Computed optimization of a nanobody against an AraC effector-binding domain-containing protein

The target was an AraC effector-binding domain-containing protein from an Actinomycetes bacterium, and the sequence used may be one domain of it. Domains of this family are generally associated with sensing small molecules.

Target sequence: MKPGFPGHTNPQEFRTPTWAERDTVCVVIHPELIDLQATPAVVTHHTTDAEHLTELFDEGFEALYTRLAAAGVAPTGAPFARYLSVGEIFEVELGVPTSEASSIPTVDLPECQAARLRYVGPYEGLRDACAQLFEWIGEYGRHPAGPFWESYVTDPRTEPDPAKRITDIYVPLAG

The site combined a helix carrying Arg127, Cys130, Ala131, Phe134 and Glu135 with strand residues Tyr83, Phe90 and Phe148, and with loops around Glu51, Val86 to Glu88, and Pro144. It was largely nonpolar, with acidic glutamates and one basic arginine at its edges.

The binder was a nanobody of 112 residues, numbered sequentially rather than by an antibody scheme.

Starting sequence: EVQLVESGGGLVQAGGSLRLSCVASGIKIFGNIMAWYRQPPGNERDWVATIFLDMENYADSVKGRFTVSRDNAKNTLYLQMNSLEPEDTATYYCWDRFNNIWGQGTLVTVSS

Structure prediction before any mutation:
Amino acid sequence: MKPGFPGHTNPQEFRTPTWAERDTVCVVIHPELIDLQATPAVVTHHTTDAEHLTELFDEGFEALYTRLAAAGVAPTGAPFARYLSVGEIFEVELGVPTSEASSIPTVDLPECQAARLRYVGPYEGLRDACAQLFEWIGEYGRHPAGPFWESYVTDPRTEPDPAKRITDIYVPLAG
Amino acid sequence: EVQLVESGGGLVQAGGSLRLSCVASGIKIFGNIMAWYRQPPGNERDWVATIFLDMENYADSVKGRFTVSRDNAKNTLYLQMNSLEPEDTATYYCWDRFNNIWGQGTLVTVSS
């Protein structure tokens, strides 16, 4: 079992003002259209304000993996965070893919066509990668349909180099 | 240096419309969590709307009347305010969550 996800989609690692230079983009973008099958996962639903979002990821994934271990349920894929809504209060679904084991209820990540981007690099560039994927979807003539999610493919304990970190971004598409 | 500059406020009669702008420099608005807040006279700042990528959400008091949007080419955040009511009178601020930067505010006064 992985001990908790590092919990940084970025704000804490992003205290240096590299973003002040406007044109600095550390993104390799090779978006693709894919067909996703429904993927069962054990999820927890969270509400928090924007100020405490990083703490939610750190504590939420740790709690989720602890629950899976206690129930004897094995992960089948990388953990993910799915943004259900943003506002004064954020709704975030944290999850770990599993088999359809009967010891813990699962929900499905959707069966849909999606835009997918494999981002390789430190979390500081993840927001720009995500934004570029949404721009690409629009330029491609498509529209997002429903919450997007980030799948944190690499384990920081076995791959500590941020330049080699892999995060897959999935955006469900409308019709 | 990150700066946010609001404009478009003014005096408007109830039922009217205004469009506020927030021009950002030093950051890209797209990809950040951006929000509008308002501060009624003598009160604390209240959340109005948030936009992040393709997601947006609104306070119940403005839902259906206000629309947040952005123009990425101009690096500008907008708040379209329709069906204005006297209770909408406030100084409106834009906010960049990640840098915790506020604009100077733009005053909207709605007369009855």
């Amino acid at each position: 079992m992985k001990p908790g996800f590092p919990g940084h989609t970025n704000p804490q690692e992003f205290r240096t003002p590299t973003w002040a230079e406007r044109d600095t983009v550390c993104v390799v973008i090779h978006p693709e259209l894919i067909d996703l099958q429904a993927t069962p996962a054990v999820v927890t639903h969270h509400t928090t304000d924007a100020e405490h979002l990083t703490e939610l990821f750190d504590e939420g994934f740790e709690a989720l993996y602890t629950r899976l271990a206690a129930a004897g349920v094995a992960p089948t894929g990388a953990p993910f965070a799915r943004y259900l809504s943003v506002g004064e209060i954020f709704e975030v679904e944290l999850g770990v893919p599993t088999s359809e084991a009967s010891s813990i209820p699962t929900v499905d990540l959707p069966e849909c066509q999606a835009a997918r981007l494999r981002y390789v690099g430190p979390y500081e560039g993840l927001r720009d990668a995500c934004a570029q994927l949404f721009e690409w979807i629009g330029e491609y003539g498509r529209h997002p349909a429903g919450p997007f999610w980030e799948s944190y493919v690499t384990d920081p304990r076995t791959e500590p180099d941020p330049a080699k970190r892999i995060t897959d971004i999935y955006v469900p598409l409308a019709g | 240096e990150v700066q946010l500059v609001e404009s478009g406020g003014g005096l408007v009669q109830a039922g009217g419309s205004l469009r506020l702008s927030c021009v950002a420099s030093g950051i890209k608005i797209f990809g950040n969590i951006m929000a509008w807040y308002r501060q009624p006279p003598g009160n604390e700042r209240d959340w109005v709307a948030t936009i992040f990528l393709d997601m947006e959400n609104y306070a119940d008091s403005v839902k259906g009347r206000f629309t947040v949007s952005r123009d990425n080419a101009k690096n500008t955040l907008y708040l379209q305010m329709n069906s204005l009511e006297p209770e909408d009178t406030a100084t409106y601020y834009c906010w960049d969550r990640f840098n915790n930067i506020w604009g100077q505010g733009t005053l909207v006064t709605v007369s009855s």

In the starting model, CDR2 supplied the center of the interface: Leu53 lay against the target's Cys130, Ala131, Phe134 and Phe148, flanked by Phe52, Asp54 and Met55. CDR1 contributed Phe30 and Ile33, and CDR3 contributed Arg97 and Phe98. All structures and binding outcomes described here were computed from predicted interfaces; none was measured.

The first design combined F52S + F98I. In the starting model, Phe52 of CDR2 touched the target's Val86, and Phe98 of CDR3 lay against its Arg127. The double mutant was less likely to bind, by the model, and the start remained the working design. Neither new side chain could be placed with confidence. Both mutations removed an aromatic ring, which may have cost nonpolar contact, but their effects cannot be separated.

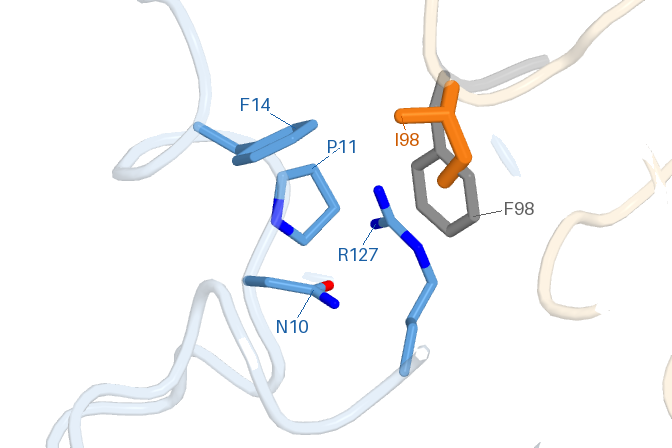
F98I near the target's Arg127, Asn10, Pro11 and Phe14, with the old side chain in gray, the new one in orange and target residues in blue, the variant laid onto the earlier design's pose. Dashes in these pictures mark polar contacts in a single prediction; the text follows the consensus of the predictions, so the two can differ.

The next design carried G26F + M55F. Gly26, in CDR1, had no steady contact with the target, whereas Met55 in CDR2 touched target residues Tyr83, Val86 and Phe148. The model judged this pair less likely to bind, and the working design was kept. It gave no reliable placement for either phenylalanine. Added bulk at two positions may have been hard to accommodate, though which one mattered is unknown.

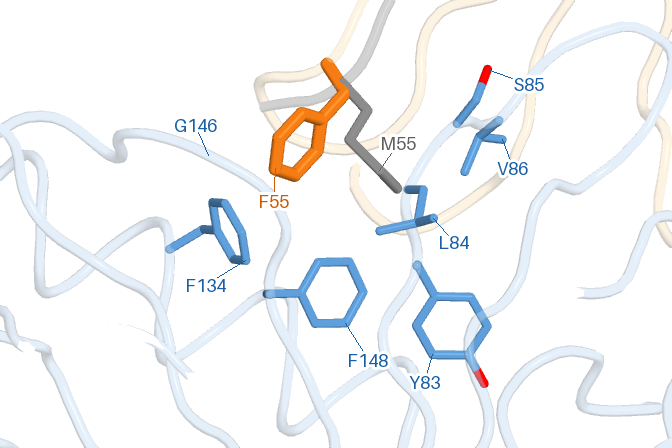
M55F beside the target's Tyr83, Val86, Phe134 and Phe148, old side chain gray and new one orange.

F52S + R97K followed. Phe52 still faced the target's Val86, while Arg97 in CDR3 lay against target residues Ala50 and Glu51. This design too was less likely to bind, by the model, and was set aside. The predicted positions of Ser52 and Lys97 were too uncertain to interpret. Lysine preserved the positive charge, so charge loss cannot be the explanation; the smaller, polar serine may have contributed.

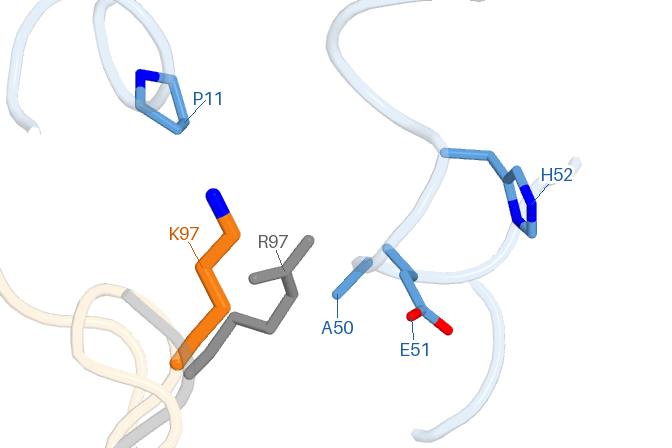
R97K near the target's Ala50 and Glu51, the variant laid onto the earlier design's pose.

L53F was then tested alone. Leu53, in CDR2, contacted the target's Cys130, Ala131, Phe134 and Phe148. The mutant was more likely to bind, by the model, and became the working design. Phe53 met the same four residues, so the contact list alone does not explain the gain. A larger, aromatic side chain may simply have filled this nonpolar site better.

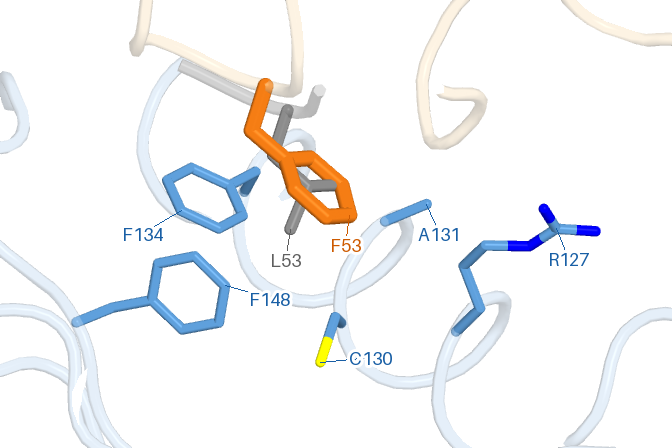
L53F among the target's Cys130, Ala131, Phe134 and Phe148.

The same position was revisited with F53M, replacing the phenylalanine that touched Cys130, Ala131, Phe134 and Phe148 of the target. By the model, this design was much less likely to bind, and Phe53 was retained. Met53 had no dependable predicted placement. Methionine is nonpolar but lacks a ring, which may be what this spot missed.

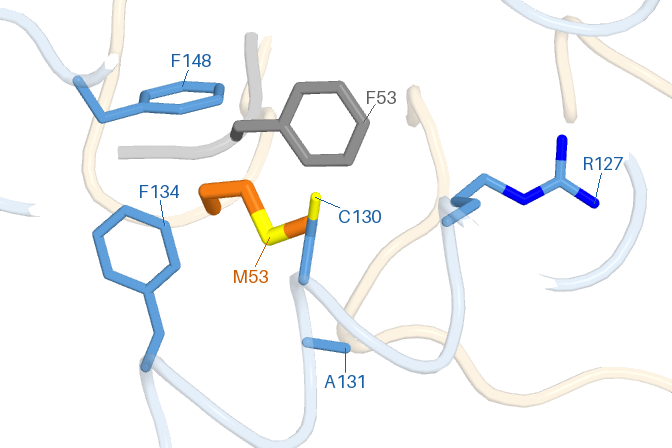
F53M among the target's Cys130, Ala131, Phe134 and Phe148.

F30L + D54N changed both CDR1 and CDR2. Phe30 had rested against the target's Ala131, Phe134 and Glu135, and Asp54 against its Phe134 and Pro144. The pair was more likely to bind, by the model, and was carried forward. Leu30 and Asn54 preserved those contacts, and the Asn54 side chain gained a hydrogen bond to the backbone of target Gly146. Elsewhere, the backbone of Gly31 now hydrogen-bonded to the target's Arg127, and Arg97 formed a salt bridge with its Glu51; Thr50 lost a hydrogen bond to the Gly87 backbone, and Met55 lost contact with Val86. The added polar contacts may have helped, but the two mutations cannot be ranked.

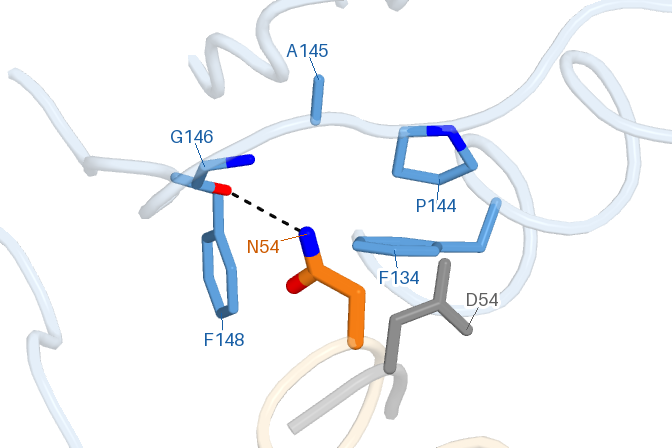
D54N near the target's Phe134, Pro144 and Gly146.

G31R + F52M came next. The backbone of Gly31 hydrogen-bonded to the target's Arg127, and Phe52 touched its Val86 and Phe90. The model rated the combination much less likely to bind, leaving the working design unchanged. Arg31 kept the backbone bond and added a salt bridge with target Asp128, while Met52 kept its contacts and reached Phe148. However, Lys28 lost its salt bridge with the target's Glu135, Asn32 its hydrogen bond to Arg127, and Leu30 its contact with Phe134. Those losses may have outweighed the gains.

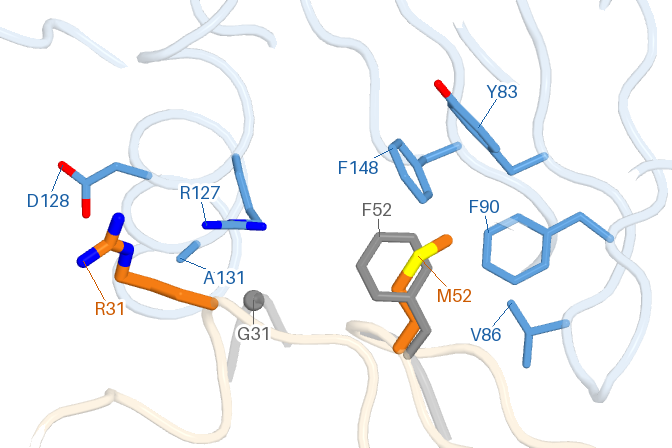
G31R and F52M with the target's Val86, Phe90, Arg127, Asp128 and Phe148.

K28Y altered CDR1 alone. Lys28 formed a salt bridge with the target's Glu135. The mutant was less likely to bind, by the model, and Lys28 stayed. Tyr28 instead touched target residues Trp19 and Arg22, and Met55 regained contact with Val86. Being uncharged, tyrosine could not replace the salt bridge, a likely reason for the decline.

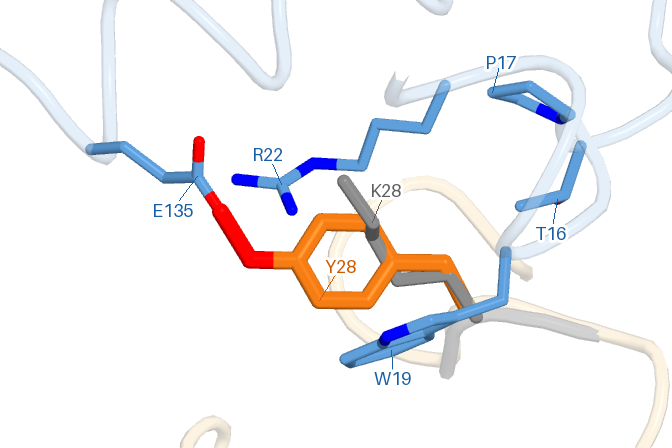
K28Y with the target's Trp19, Arg22 and Glu135, the old binder laid onto the new pose.

F53D returned to the center of CDR2, where Phe53 met the target's Cys130, Ala131, Phe134 and Phe148. It was much less likely to bind, by the model, and was not adopted. No trustworthy position emerged for Asp53. A small, negatively charged side chain probably suited these nonpolar surroundings poorly.

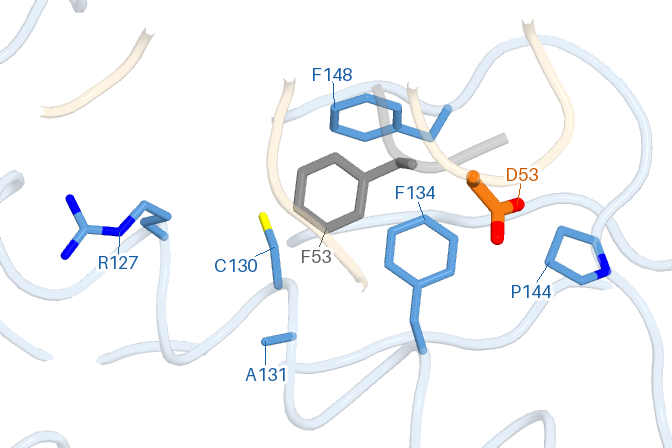
F53D among the target's Cys130, Ala131, Phe134 and Phe148.

F53V tried a nonpolar replacement for the same phenylalanine and its four target contacts. By the model, binding again became much less likely, and the working design stood. The valine could not be located confidently. It is smaller than phenylalanine and has no ring, so it may have left the site underfilled.

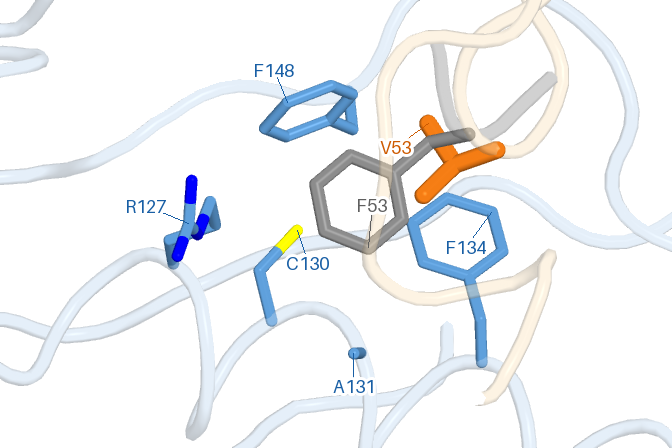
F53V among the target's Cys130, Ala131, Phe134 and Phe148.

M55L addressed the neighboring part of CDR2, where Met55 touched Tyr83 and Ser85 of the target. The mutant was more likely to bind, by the model, and became the working design. Leu55 kept Tyr83 and exchanged Ser85 for Phe148. Contact with a nonpolar residue in place of a polar one may account for the gain.

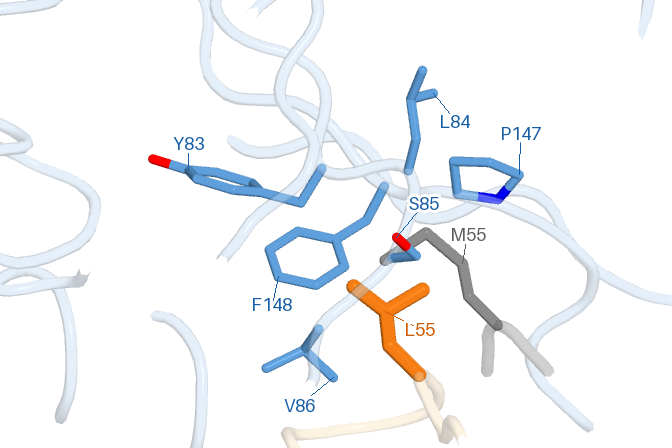
M55L near the target's Tyr83, Ser85, Val86 and Phe148.

F53I was tested in this new background, with Phe53 still against the target's Cys130, Ala131, Phe134 and Phe148. This design was much less likely to bind, by the model, and Phe53 was kept. Ile53 was not placed reliably. Like methionine and valine, isoleucine offers a nonpolar surface but no aromatic ring.

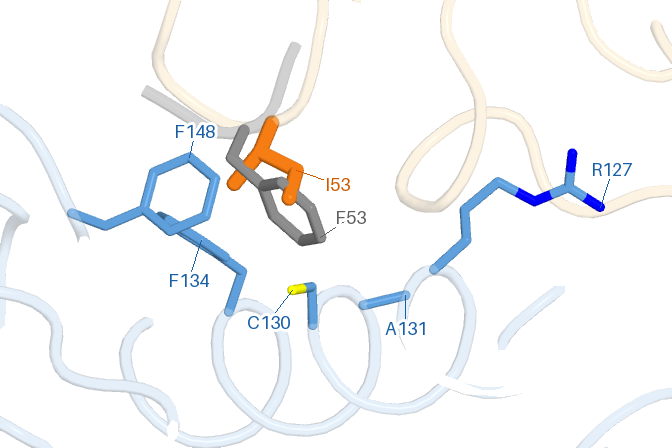
F53I among the target's Cys130, Ala131, Phe134 and Phe148.

L30T + I33V changed two CDR1 residues. Leu30 touched the target's Ala131, Phe134 and Glu135, and Ile33 touched its Phe90. The pair was less likely to bind, by the model, and was not carried forward. Thr30 kept only Ala131, Val33 kept Phe90, and the whole pose shifted. Thr50 regained its hydrogen bond to the Gly87 backbone and Phe52 reached Tyr83, but Lys28 lost its salt bridge with Glu135. Smaller side chains may have weakened the packing, with the shares of blame unresolved.

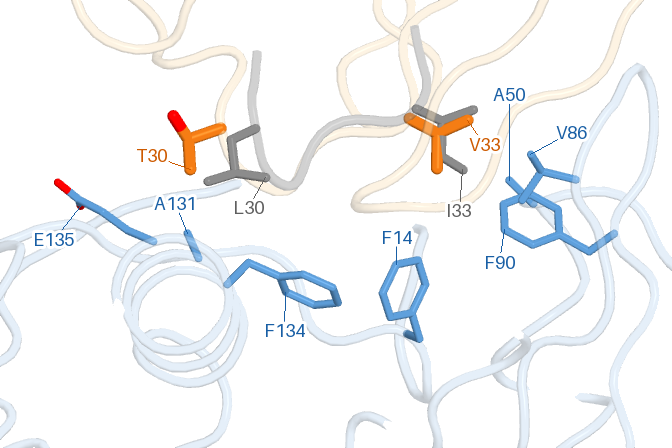
L30T and I33V with the target's Phe90, Ala131, Phe134 and Glu135.

F53L + L55M restored the starting residues at both positions. Phe53 contacted the target's Cys130, Ala131, Phe134 and Phe148, and Leu55 its Tyr83 and Phe148. By the model, the double mutant was much less likely to bind, so both residues were retained. Leu53 lost Ala131, whereas Met55 added Ser85 and Val86. The pose moved, Ile33 reached Val86, and Asn57 lost its hydrogen bond to the Val86 backbone. Loss of the ring at position 53 may have contributed, but the pair does not isolate it.

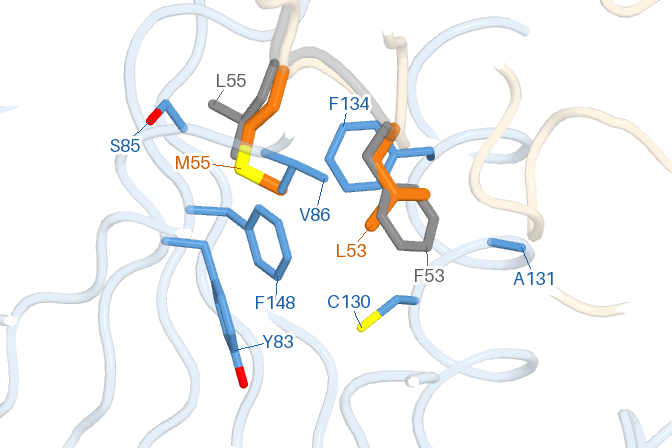
F53L and L55M with the target's Tyr83, Val86, Ala131, Phe134 and Phe148.

I33L + T50Y paired CDR1 with CDR2. Ile33 touched the target's Phe90, and Thr50 touched Val86 and Gly87. The design was more likely to bind, by the model, and became the working design. Leu33 still met Phe90, while Tyr50 kept Gly87 but not Val86, and framework Trp47 lost Glu88. The listed contacts do not explain this improvement, nor do they show which mutation produced it.

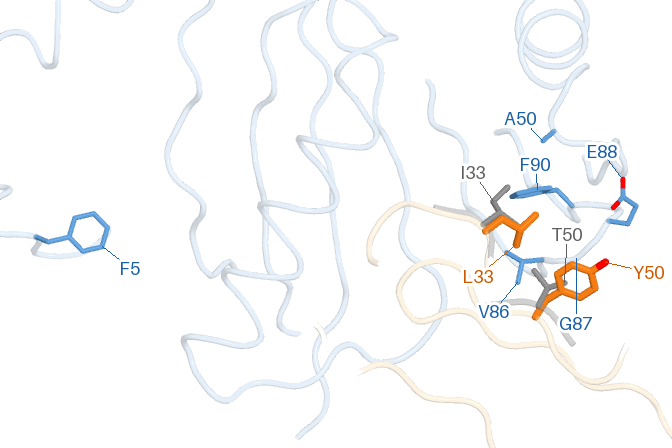
I33L and T50Y near the target's Val86, Gly87 and Phe90.

F53W + W95K followed. Phe53 retained its four target contacts, while Trp95 in CDR3 made only marginal contact with target Glu88. The pair was less likely to bind, by the model, and the working design was unchanged. Trp53 kept all four contacts and added Arg127; Lys95 had no steady contact, and Phe98 gained Ala50. Contacts do not account for the decline. Tryptophan may have been too large, but the lysine is an equally open possibility.

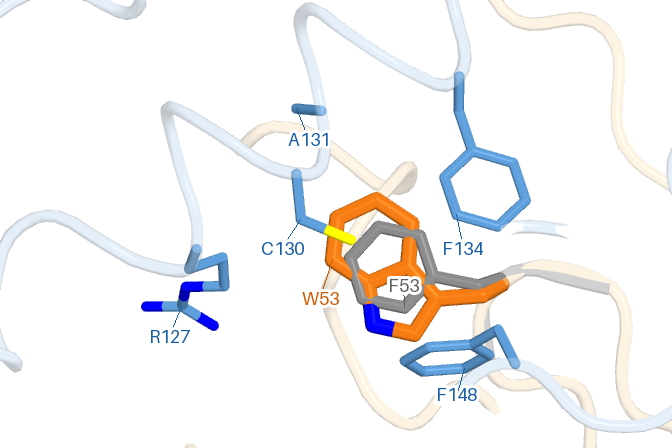
F53W among the target's Arg127, Cys130, Ala131, Phe134 and Phe148.

F52I + R97D altered CDR2 and CDR3. Phe52 lay against the target's Val86 and Phe90, and Arg97 formed salt bridges with its Glu51 and Glu88. The model considered this design much less likely to bind, and it was dropped. Neither replacement had a confident position. Aspartate reversed the charge opposite two glutamates, a plausible cause of repulsion, though F52I may also have contributed.

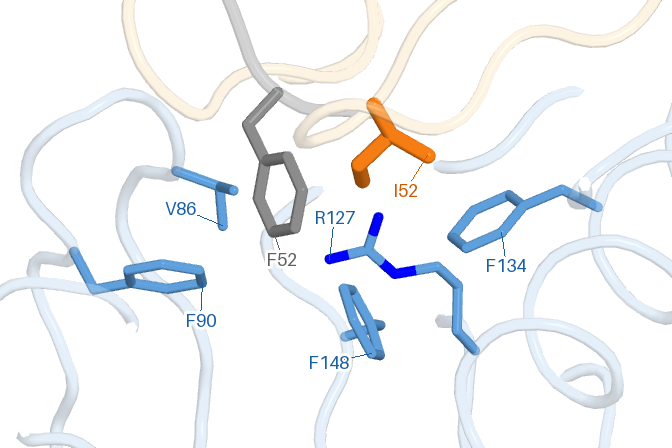
F52I near the target's Val86, Phe90 and Phe148.

L30V + F98Y changed CDR1 and CDR3. Leu30 touched the target's Ala131, Phe134 and Glu135, and Phe98 its Arg127. The combination was much less likely to bind, by the model, and the working design was retained. Val30 lost Phe134, Tyr98 kept Arg127, and Arg97 lost its salt bridge with Glu51. The smaller valine and the missing salt bridge may both have mattered; the tyrosine's own effect remains unclear.

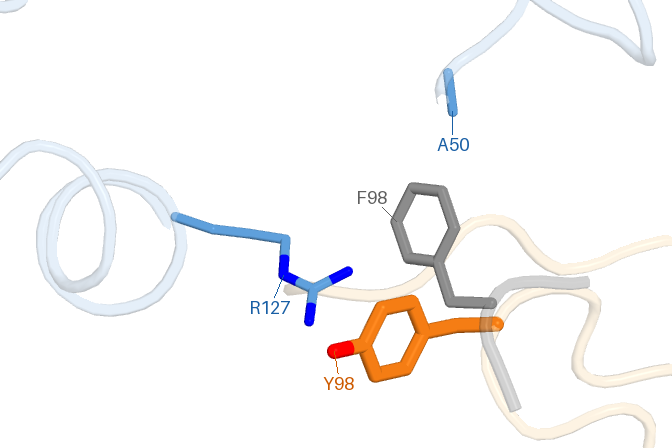
F98Y near the target's Ala50 and Arg127.

The overall best was therefore the design that introduced I33L + T50Y. It differed from the start by F30L, I33L, T50Y, L53F, D54N and M55L, and was much more likely to bind than the start, by the model.

Final sequence: EVQLVESGGGLVQAGGSLRLSCVASGIKILGNLMAWYRQPPGNERDWVAYIFFNLENYADSVKGRFTVSRDNAKNTLYLQMNSLEPEDTATYYCWDRFNNIWGQGTLVTVSS

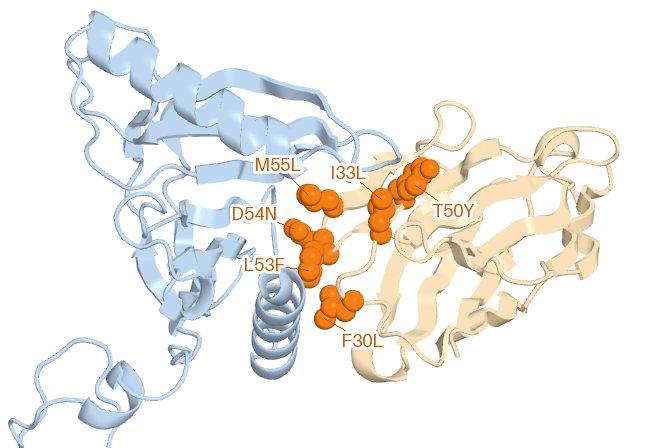
The whole final complex, with the target in pale blue, the binder in pale orange and the side chains that differ from the start as orange spheres.

Taken together, the predictions favored a nonpolar CDR2 center held by phenylalanine at position 53, against the target's Cys130, Ala131, Phe134 and Phe148. Met, Val, Ile and Asp each failed there as single mutations, and Leu was weaker in the starting background; Trp was tested only alongside W95K. Leucine was favored at position 55, near Tyr83, Val86 and Phe148. Phe52, against Val86 and Phe90, is best kept: every design replacing it did worse, though always with a second mutation.

Around this center, the predictions favored Lys28 for its salt bridge with the target's Glu135, and a positive charge at position 97 facing Glu51 and Glu88. Arginine was the residue retained at 97, but its replacements were never tested alone. Asn54 and Leu30 arrived together, as did Leu33 and Tyr50, so their separate value is unresolved; smaller residues at 30 appeared only in weaker pairs. Phe98, against Arg127, is also prudent to retain. The clearest things to avoid are a small, ringless or charged residue at 53 and loss of the charge at 28; an acidic residue at 97 also looks unwise.